# A nanobody interface with a PqqD family protein

The target is a PqqD family protein from the FCB group.

Target sequence: MKPKSNLRLRKIGRQYMIVNTRQENVDLSDVFTLNETAAGLWQQMIQGTTAPEELADWLCEIYEVDRETALQDVKKQLAQWKAYGLID

Starting nanobody, numbered sequentially along the chain: EVQLVESGGGLVQAGGSLRLFCAASGFRVRFFDMAWLRQAPGKRREWVATIYSDGSTNYADSVKDRFTISRDNAKNTVSLQMNSLKPEDTAIYFCARLAMFRRSIYYPEYDYWGQGTQVTVSS

This is the structural model for those sequences.
Amino acid sequence: MKPKSNLRLRKIGRQYMIVNTRQENVDLSDVFTLNETAAGLWQQMIQGTTAPEELADWLCEIYEVDRETALQDVKKQLAQWKAYGLID
Amino acid sequence: EVQLVESGGGLVQAGGSLRLFCAASGFRVRFFDMAWLRQAPGKRREWVATIYSDGSTNYADSVKDRFTISRDNAKNTVSLQMNSLKPEDTAIYFCARLAMFRRSIYYPEYDYWGQGTQVTVSS
Repeated sequence: MKPKSNLRLRKIGRQYMIVNTRQENVDLSDVFTLNETAAGLWQQMIQGTTAPEELADWLCEIYEVDRETALQDVKKQLAQWKAYGLID
Repeated sequence: EVQLVESGGGLVQAGGSLRLFCAASGFRVRFFDMAWLRQAPGKRREWVATIYSDGSTNYADSVKDRFTISRDNAKNTVSLQMNSLKPEDTAIYFCARLAMFRRSIYYPEYDYWGQGTQVTVSS
């Protein structure tokens, strides 16, 4: 499970957008955005950390989320990203 | 487990003031974007105000200059000060955490909701 290789994050203001490096035109109504916490998860996965429990541990350490909440947020986020075809 | 618990609702006369509180558990409000929404009887839920993790705020036009969203990072709460209340402000008010991931920059999404607190503004 990992982010698709043609996808990159671009920071826009306080948010991050997922951009497709092979796409010339972007329909703003279909642009995916991440807050800073979700962008951090994406970067951890880029760096090879993809187990939900390890991602949850990272969230706990960096953003002071309790462990149960962190695991719930990670599992939900991974399911969404998979459903939208953003991760393999 | 995430919980958002609203309080401070009640009955108030038009022109009056009320302060709502949202107590969060399971995460720190300082790291997330938080919002108040409201739903009047028979109406769709409408956005009222957002406080972003960087401390900046945004308001619906209908409440601008009357309502103030704020947070207390030490108490892990978000509040909504409502002044110059009107009968049309009557609604159930909900605290919500904005989703970490959204399909569009135009459509805010929320991943956790409180159960709401009733505000009734009498004429």

All structures and outcomes described here come from computation, not from experiment.

## The periphery of the binding loops

The first round introduces I105R in CDR3, and the binder's predicted hold on the target tightens. The isoleucine rests against target T33, whereas the arginine only grazes target M17, L28, V31 and T33. No new hydrogen bond or salt bridge explains the gain, although a polar side chain may suit this position better. I105R enters the working design.

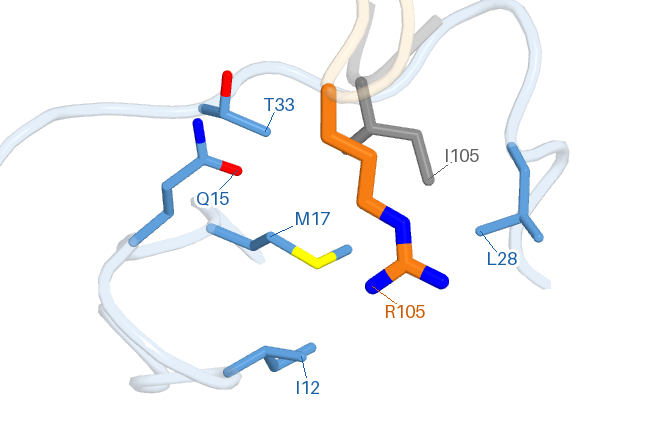
I105R near target M17, L28 and T33, with the old side chain in gray, the new one in orange and target residues in blue. These views use one predicted model apiece and draw its polar contacts as dashes; a bond that most other predictions lack is treated as absent in the text.

With F27M/Y52S, the binder is expected to bind far less tightly. Binder position 27 makes only marginal contact before and after, but serine at 52 gives up the tyrosine's packing against target R14. The backbone hydrogen bond between binder G26 and target D66 also disappears. Losing an aromatic ring beside an arginine is a plausible cause, though this round cannot separate the mutations. The pair is set aside.

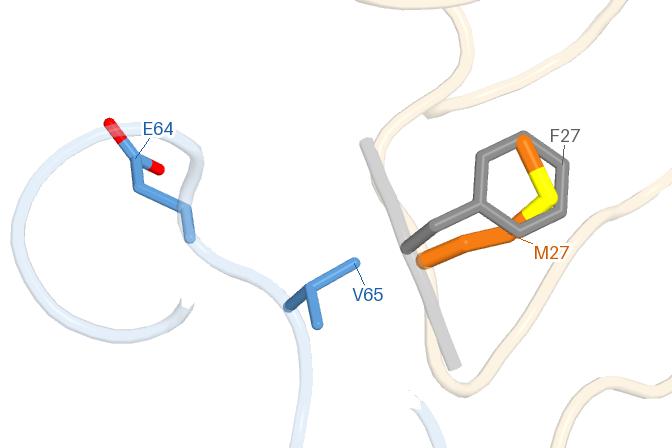
F27M beside target E64 and V65.

## CDR1 and the target helices

The next round evaluates F27M/R28T, and this binder is predicted to bind more strongly than the working design. The pose shifts. Where R28 lay against target E64, T28 meets target V65, hydrogen bonds to the backbone of A70, and engages D73 through both its side chain and its backbone. Binder R30 settles against target Y63 and V65, while binder E1 no longer sits near the like-charged target E68. The new bonds point to threonine as the main contributor, since M27 remains peripheral, but neither mutation is tested alone. Both are carried forward.

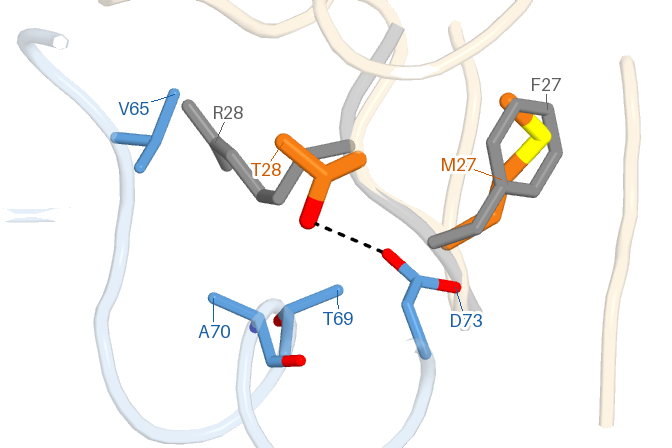
F27M/R28T with target V65, T69, A70 and D73, the old binder laid onto the new pose.

Once T28N is introduced, the modelled interaction weakens sharply. Asparagine keeps the contact with target V65 and the backbone bond to D73, but loses the side-chain bonds to A70 and D73. The site appears to need a hydroxyl held close to the main chain, which a longer amide cannot imitate. T28 stays.

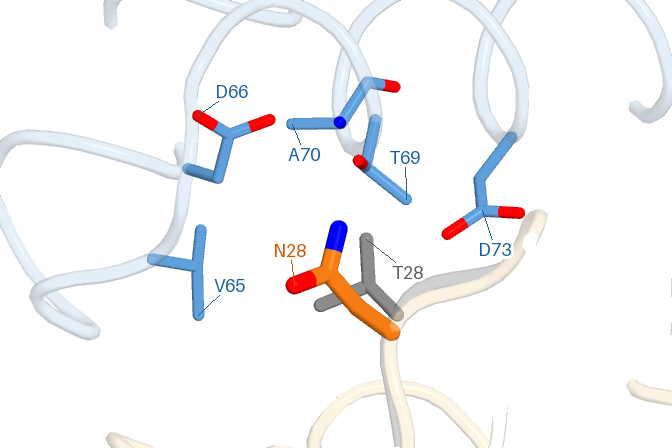
T28N among target V65, T69, A70 and D73.

With G26S, the computed hold on the target is essentially unchanged. Serine, like glycine, only brushes target T69, Q72, D73 and K76, and its hydroxyl finds no steady partner there. The working design keeps glycine.

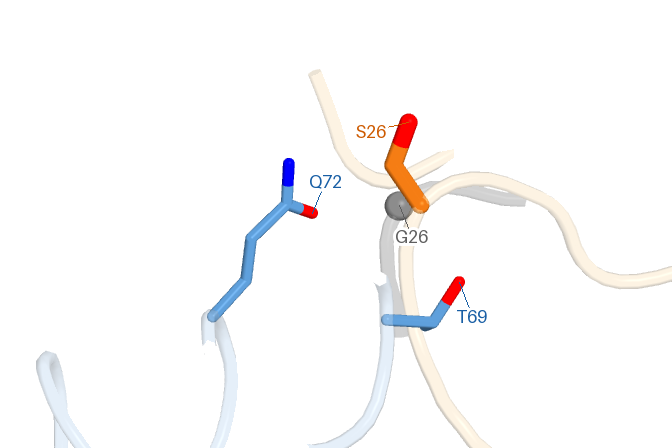
G26S near target T69 and Q72.

With T28D/R30I, the binder is expected to bind much less tightly. Aspartate loses the threonine's side-chain hydrogen bonds and brings a negative charge close to target D73. Isoleucine still touches target Y63, but lacks the arginine's hydrogen bond to it and its contact with V65. Given the result for T28N, position 28 could account for much of the loss, leaving the share of R30I unknown. Neither mutation is kept.

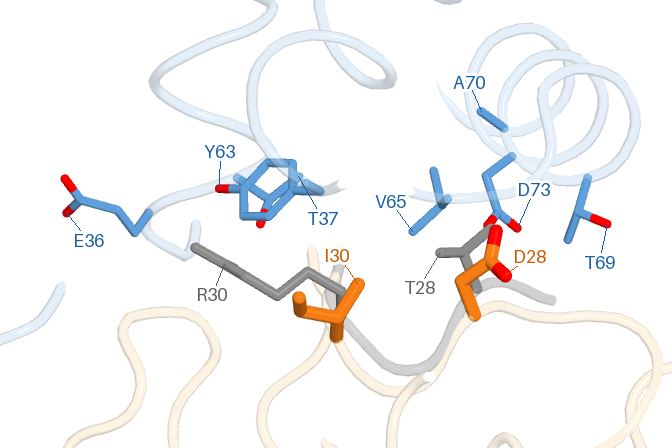
T28D/R30I with target Y63, V65, A70 and D73.

The following round evaluates F32E, which is predicted to bind far more weakly than the working design. Binder F32 lies against target D73, and with glutamate in its place the complex can no longer be modelled reliably. Repulsion between the carboxylates and loss of the ring are both possible causes, but there are no dependable new contacts to examine. The phenylalanine is retained.

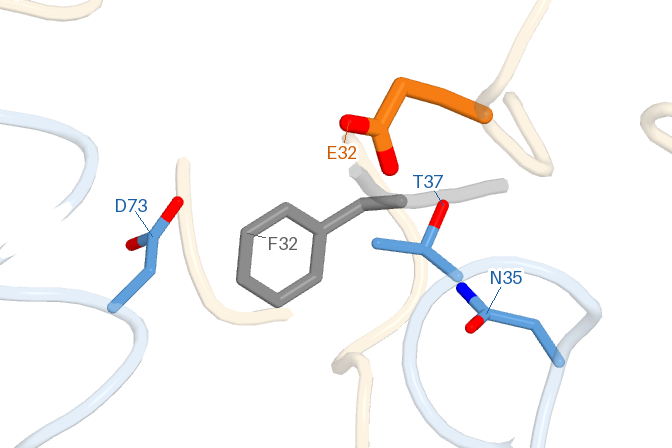
F32E near target N35, T37 and D73.

## CDR3 and its surroundings

Once L98G is introduced, the modelled interaction strengthens. Neither leucine nor glycine makes lasting contact with the target, so the contacts do not explain the result. Glycine may let CDR3 adopt a more favorable shape. L98G joins the working design.

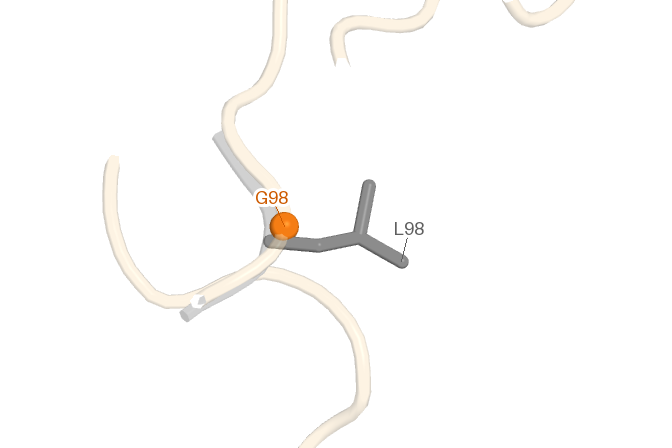
L98G, with no target residue close enough to be drawn.

With M27N/Y107T, the predicted hold loosens greatly. Position 27 stays at the margin, while threonine at 107 loses the tyrosine's hydrogen bond to target Y84, presumably because it is too short. The bond from binder R30 to target Y63 also goes, and added packing by binder M100 does not compensate. The loss cannot be assigned to either mutation alone, and both are dropped.

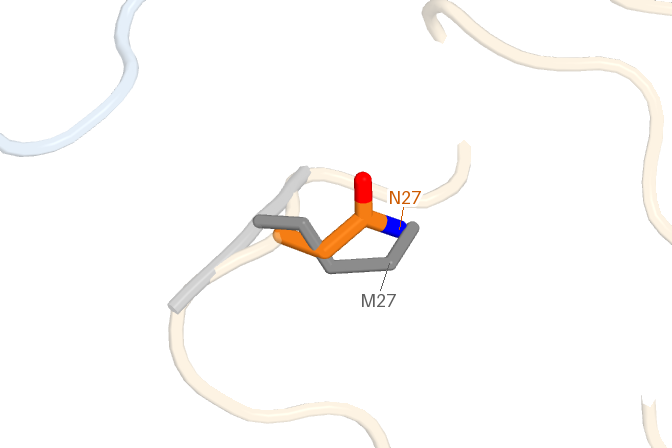
M27N, with the old binder laid onto the new pose and no target residue close enough to be drawn.

With R103L/S104N, the binder is expected to bind about as tightly as before. Leucine gives up the salt bridge to target D30 and the contact with Y84, but lies against target D30 and F32. Asparagine preserves the backbone pairing with target V31 and moves the side-chain hydrogen bond to the backbone of target S29. Gains and losses may cancel, and the working design stays as it is.

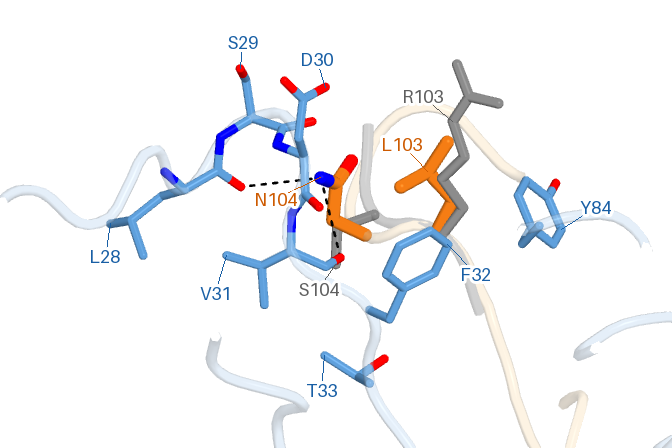
R103L/S104N with target S29, D30, V31, F32 and Y84.

Evaluated next, S104I gives a binder predicted to bind about as strongly as the working design. Isoleucine trades the serine hydroxyl's hydrogen bond for packing against target V31 and T33, while the backbone pairing with V31 survives. This suggests that the main chain matters more here than the side chain. Serine remains.

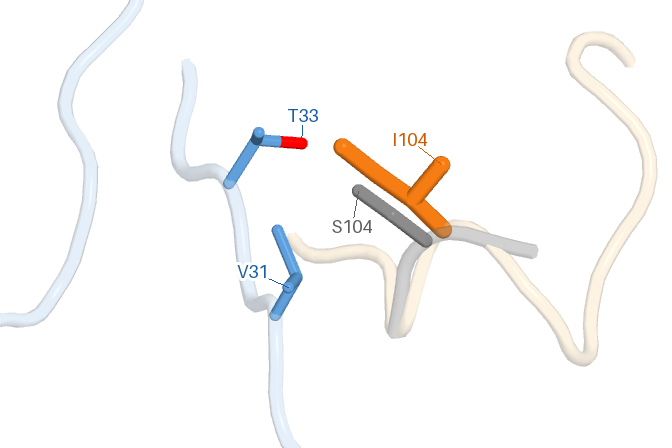
S104I beside target V31 and T33.

Once M100F/S104N is introduced, the computed interaction weakens. Phenylalanine keeps the backbone bond to target N35 and the contacts with A38 and Q77, and adds T37. Asparagine again pairs with target V31 through its backbone, but this time its side chain forms no replacement bond. Either that missing bond or a poorer fit of the rigid ring could be responsible. Neither mutation is adopted.

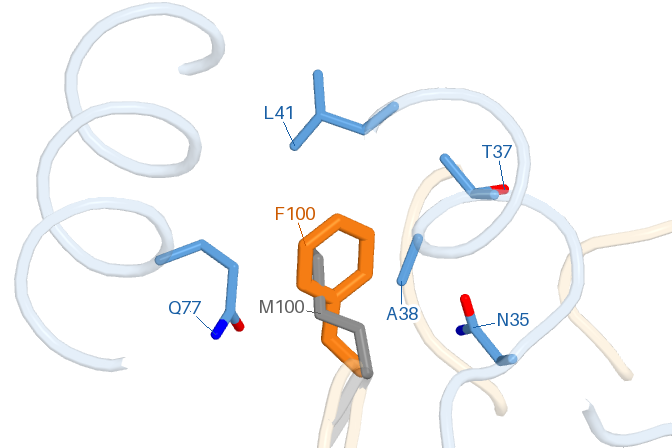
M100F among target N35, T37, A38, L41 and Q77.

## Aromatic positions in CDR1 and CDR3

With F32K, the binder's predicted hold loosens severely. As with glutamate, no trustworthy arrangement of the complex emerges, even though lysine could in principle complement target D73. Because both charges fare badly, loss of the phenyl ring is a better explanation than repulsion alone, and the ring may also support the binder's own loops. Binder F32 stays.

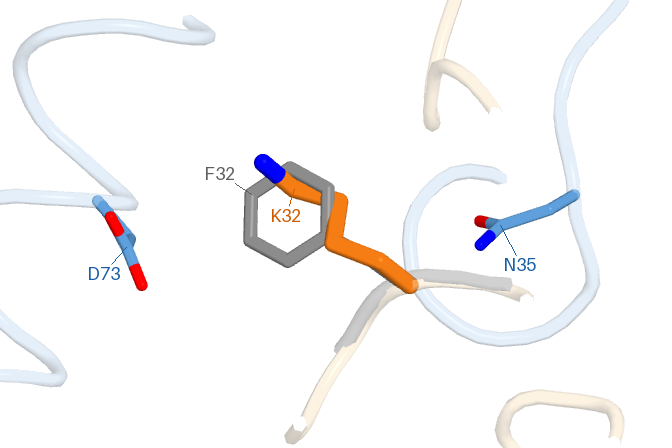
F32K near target N35 and D73.

With Y106F, the binder is expected to bind roughly as tightly. Tyrosine only skims target D30 and phenylalanine only skims target S29, so the hydroxyl seems to contribute little. The mutation is not carried forward.

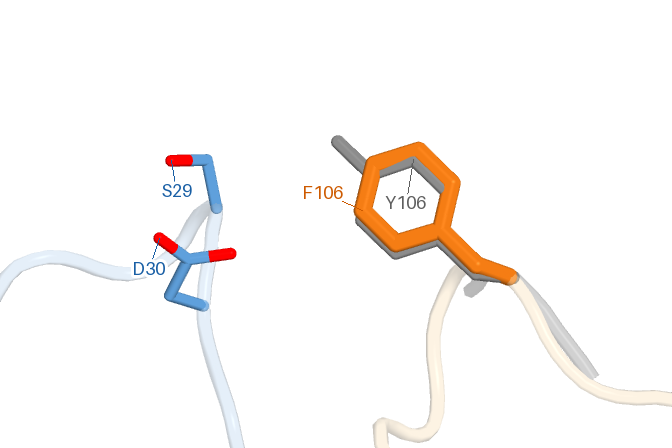
Y106F near target S29 and D30.

A further round evaluates F101N, and this binder is predicted to bind more weakly than the working design. The phenylalanine occupies a pocket formed by target F32, L34, Q77, Q80, W81, Y84 and L86. Asparagine hydrogen bonds to Q77, Q80 and W81 but retains packing only against L34, and binder R103 loses its contact with target Y84. Polar bonds apparently do not repay the lost nonpolar burial, and F101 is kept.

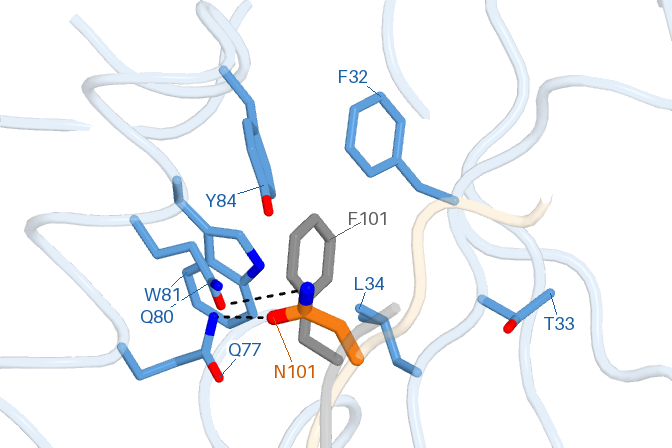
F101N among target F32, L34, Q77, Q80, W81 and Y84.

Once F31V/R103A is introduced, the modelled interaction weakens. Valine maintains the backbone bonds to target N35 and T37 but no longer reaches V65 or A70. Alanine loses the salt bridge to target D30, and the backbone pairing of binder S104 with target V31 also lapses. Since R103L/S104N loses the same salt bridge at no evident cost, the smaller side chain at 31 or the disturbed pairing is the likelier cause, though neither is isolated. The pair is discarded.

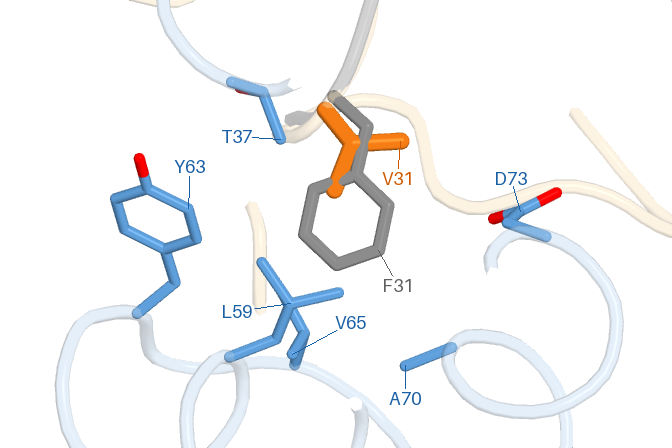
F31V among target T37, L59, V65, A70 and D73.

## The interface as a whole

The best design carries F27M/R28T/L98G/I105R. It is predicted to bind far more strongly than the starting nanobody, and its interface is modelled with confidence.

Final sequence: EVQLVESGGGLVQAGGSLRLFCAASGMTVRFFDMAWLRQAPGKRREWVATIYSDGSTNYADSVKDRFTISRDNAKNTVSLQMNSLKPEDTAIYFCARGAMFRRSRYYPEYDYWGQGTQVTVSS

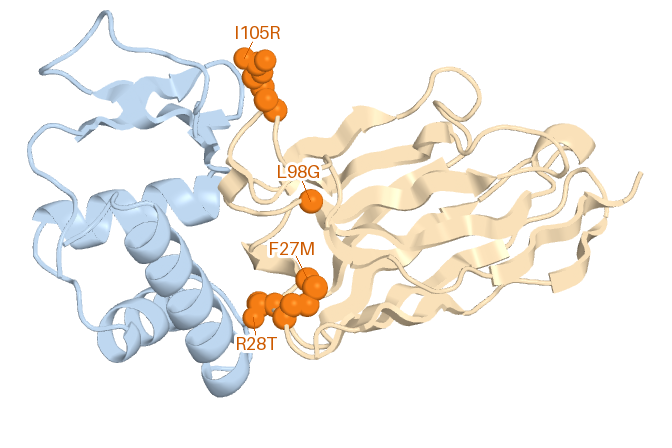
The final complex, with the target in pale blue, the binder in pale orange and side chains that differ from the start as orange spheres.

In CDR1, the predictions favor a small hydroxyl-bearing residue, threonine, at binder position 28 to hydrogen bond with target D73. They also favor phenylalanine at 32 and probably at 31, with R30 reaching target Y63. In CDR3, they favor an aromatic ring at 101 to fill the pocket around target L34 and W81, flanked by main-chain bonds from binder positions 100, 102 and 104 to target N35, T33 and V31. Glycine at 98 and arginine at 105 help for reasons the contacts leave open. Binder Y52, M100 and Y107 seem worth preserving, although that evidence comes only from paired mutations.

Binder positions 26, 103, 104 and 106 appear to tolerate some variation. The changes to avoid, according to the predictions, are a charge at 32, an amide or acid at 28, and a small polar residue at 101, even one that makes new hydrogen bonds.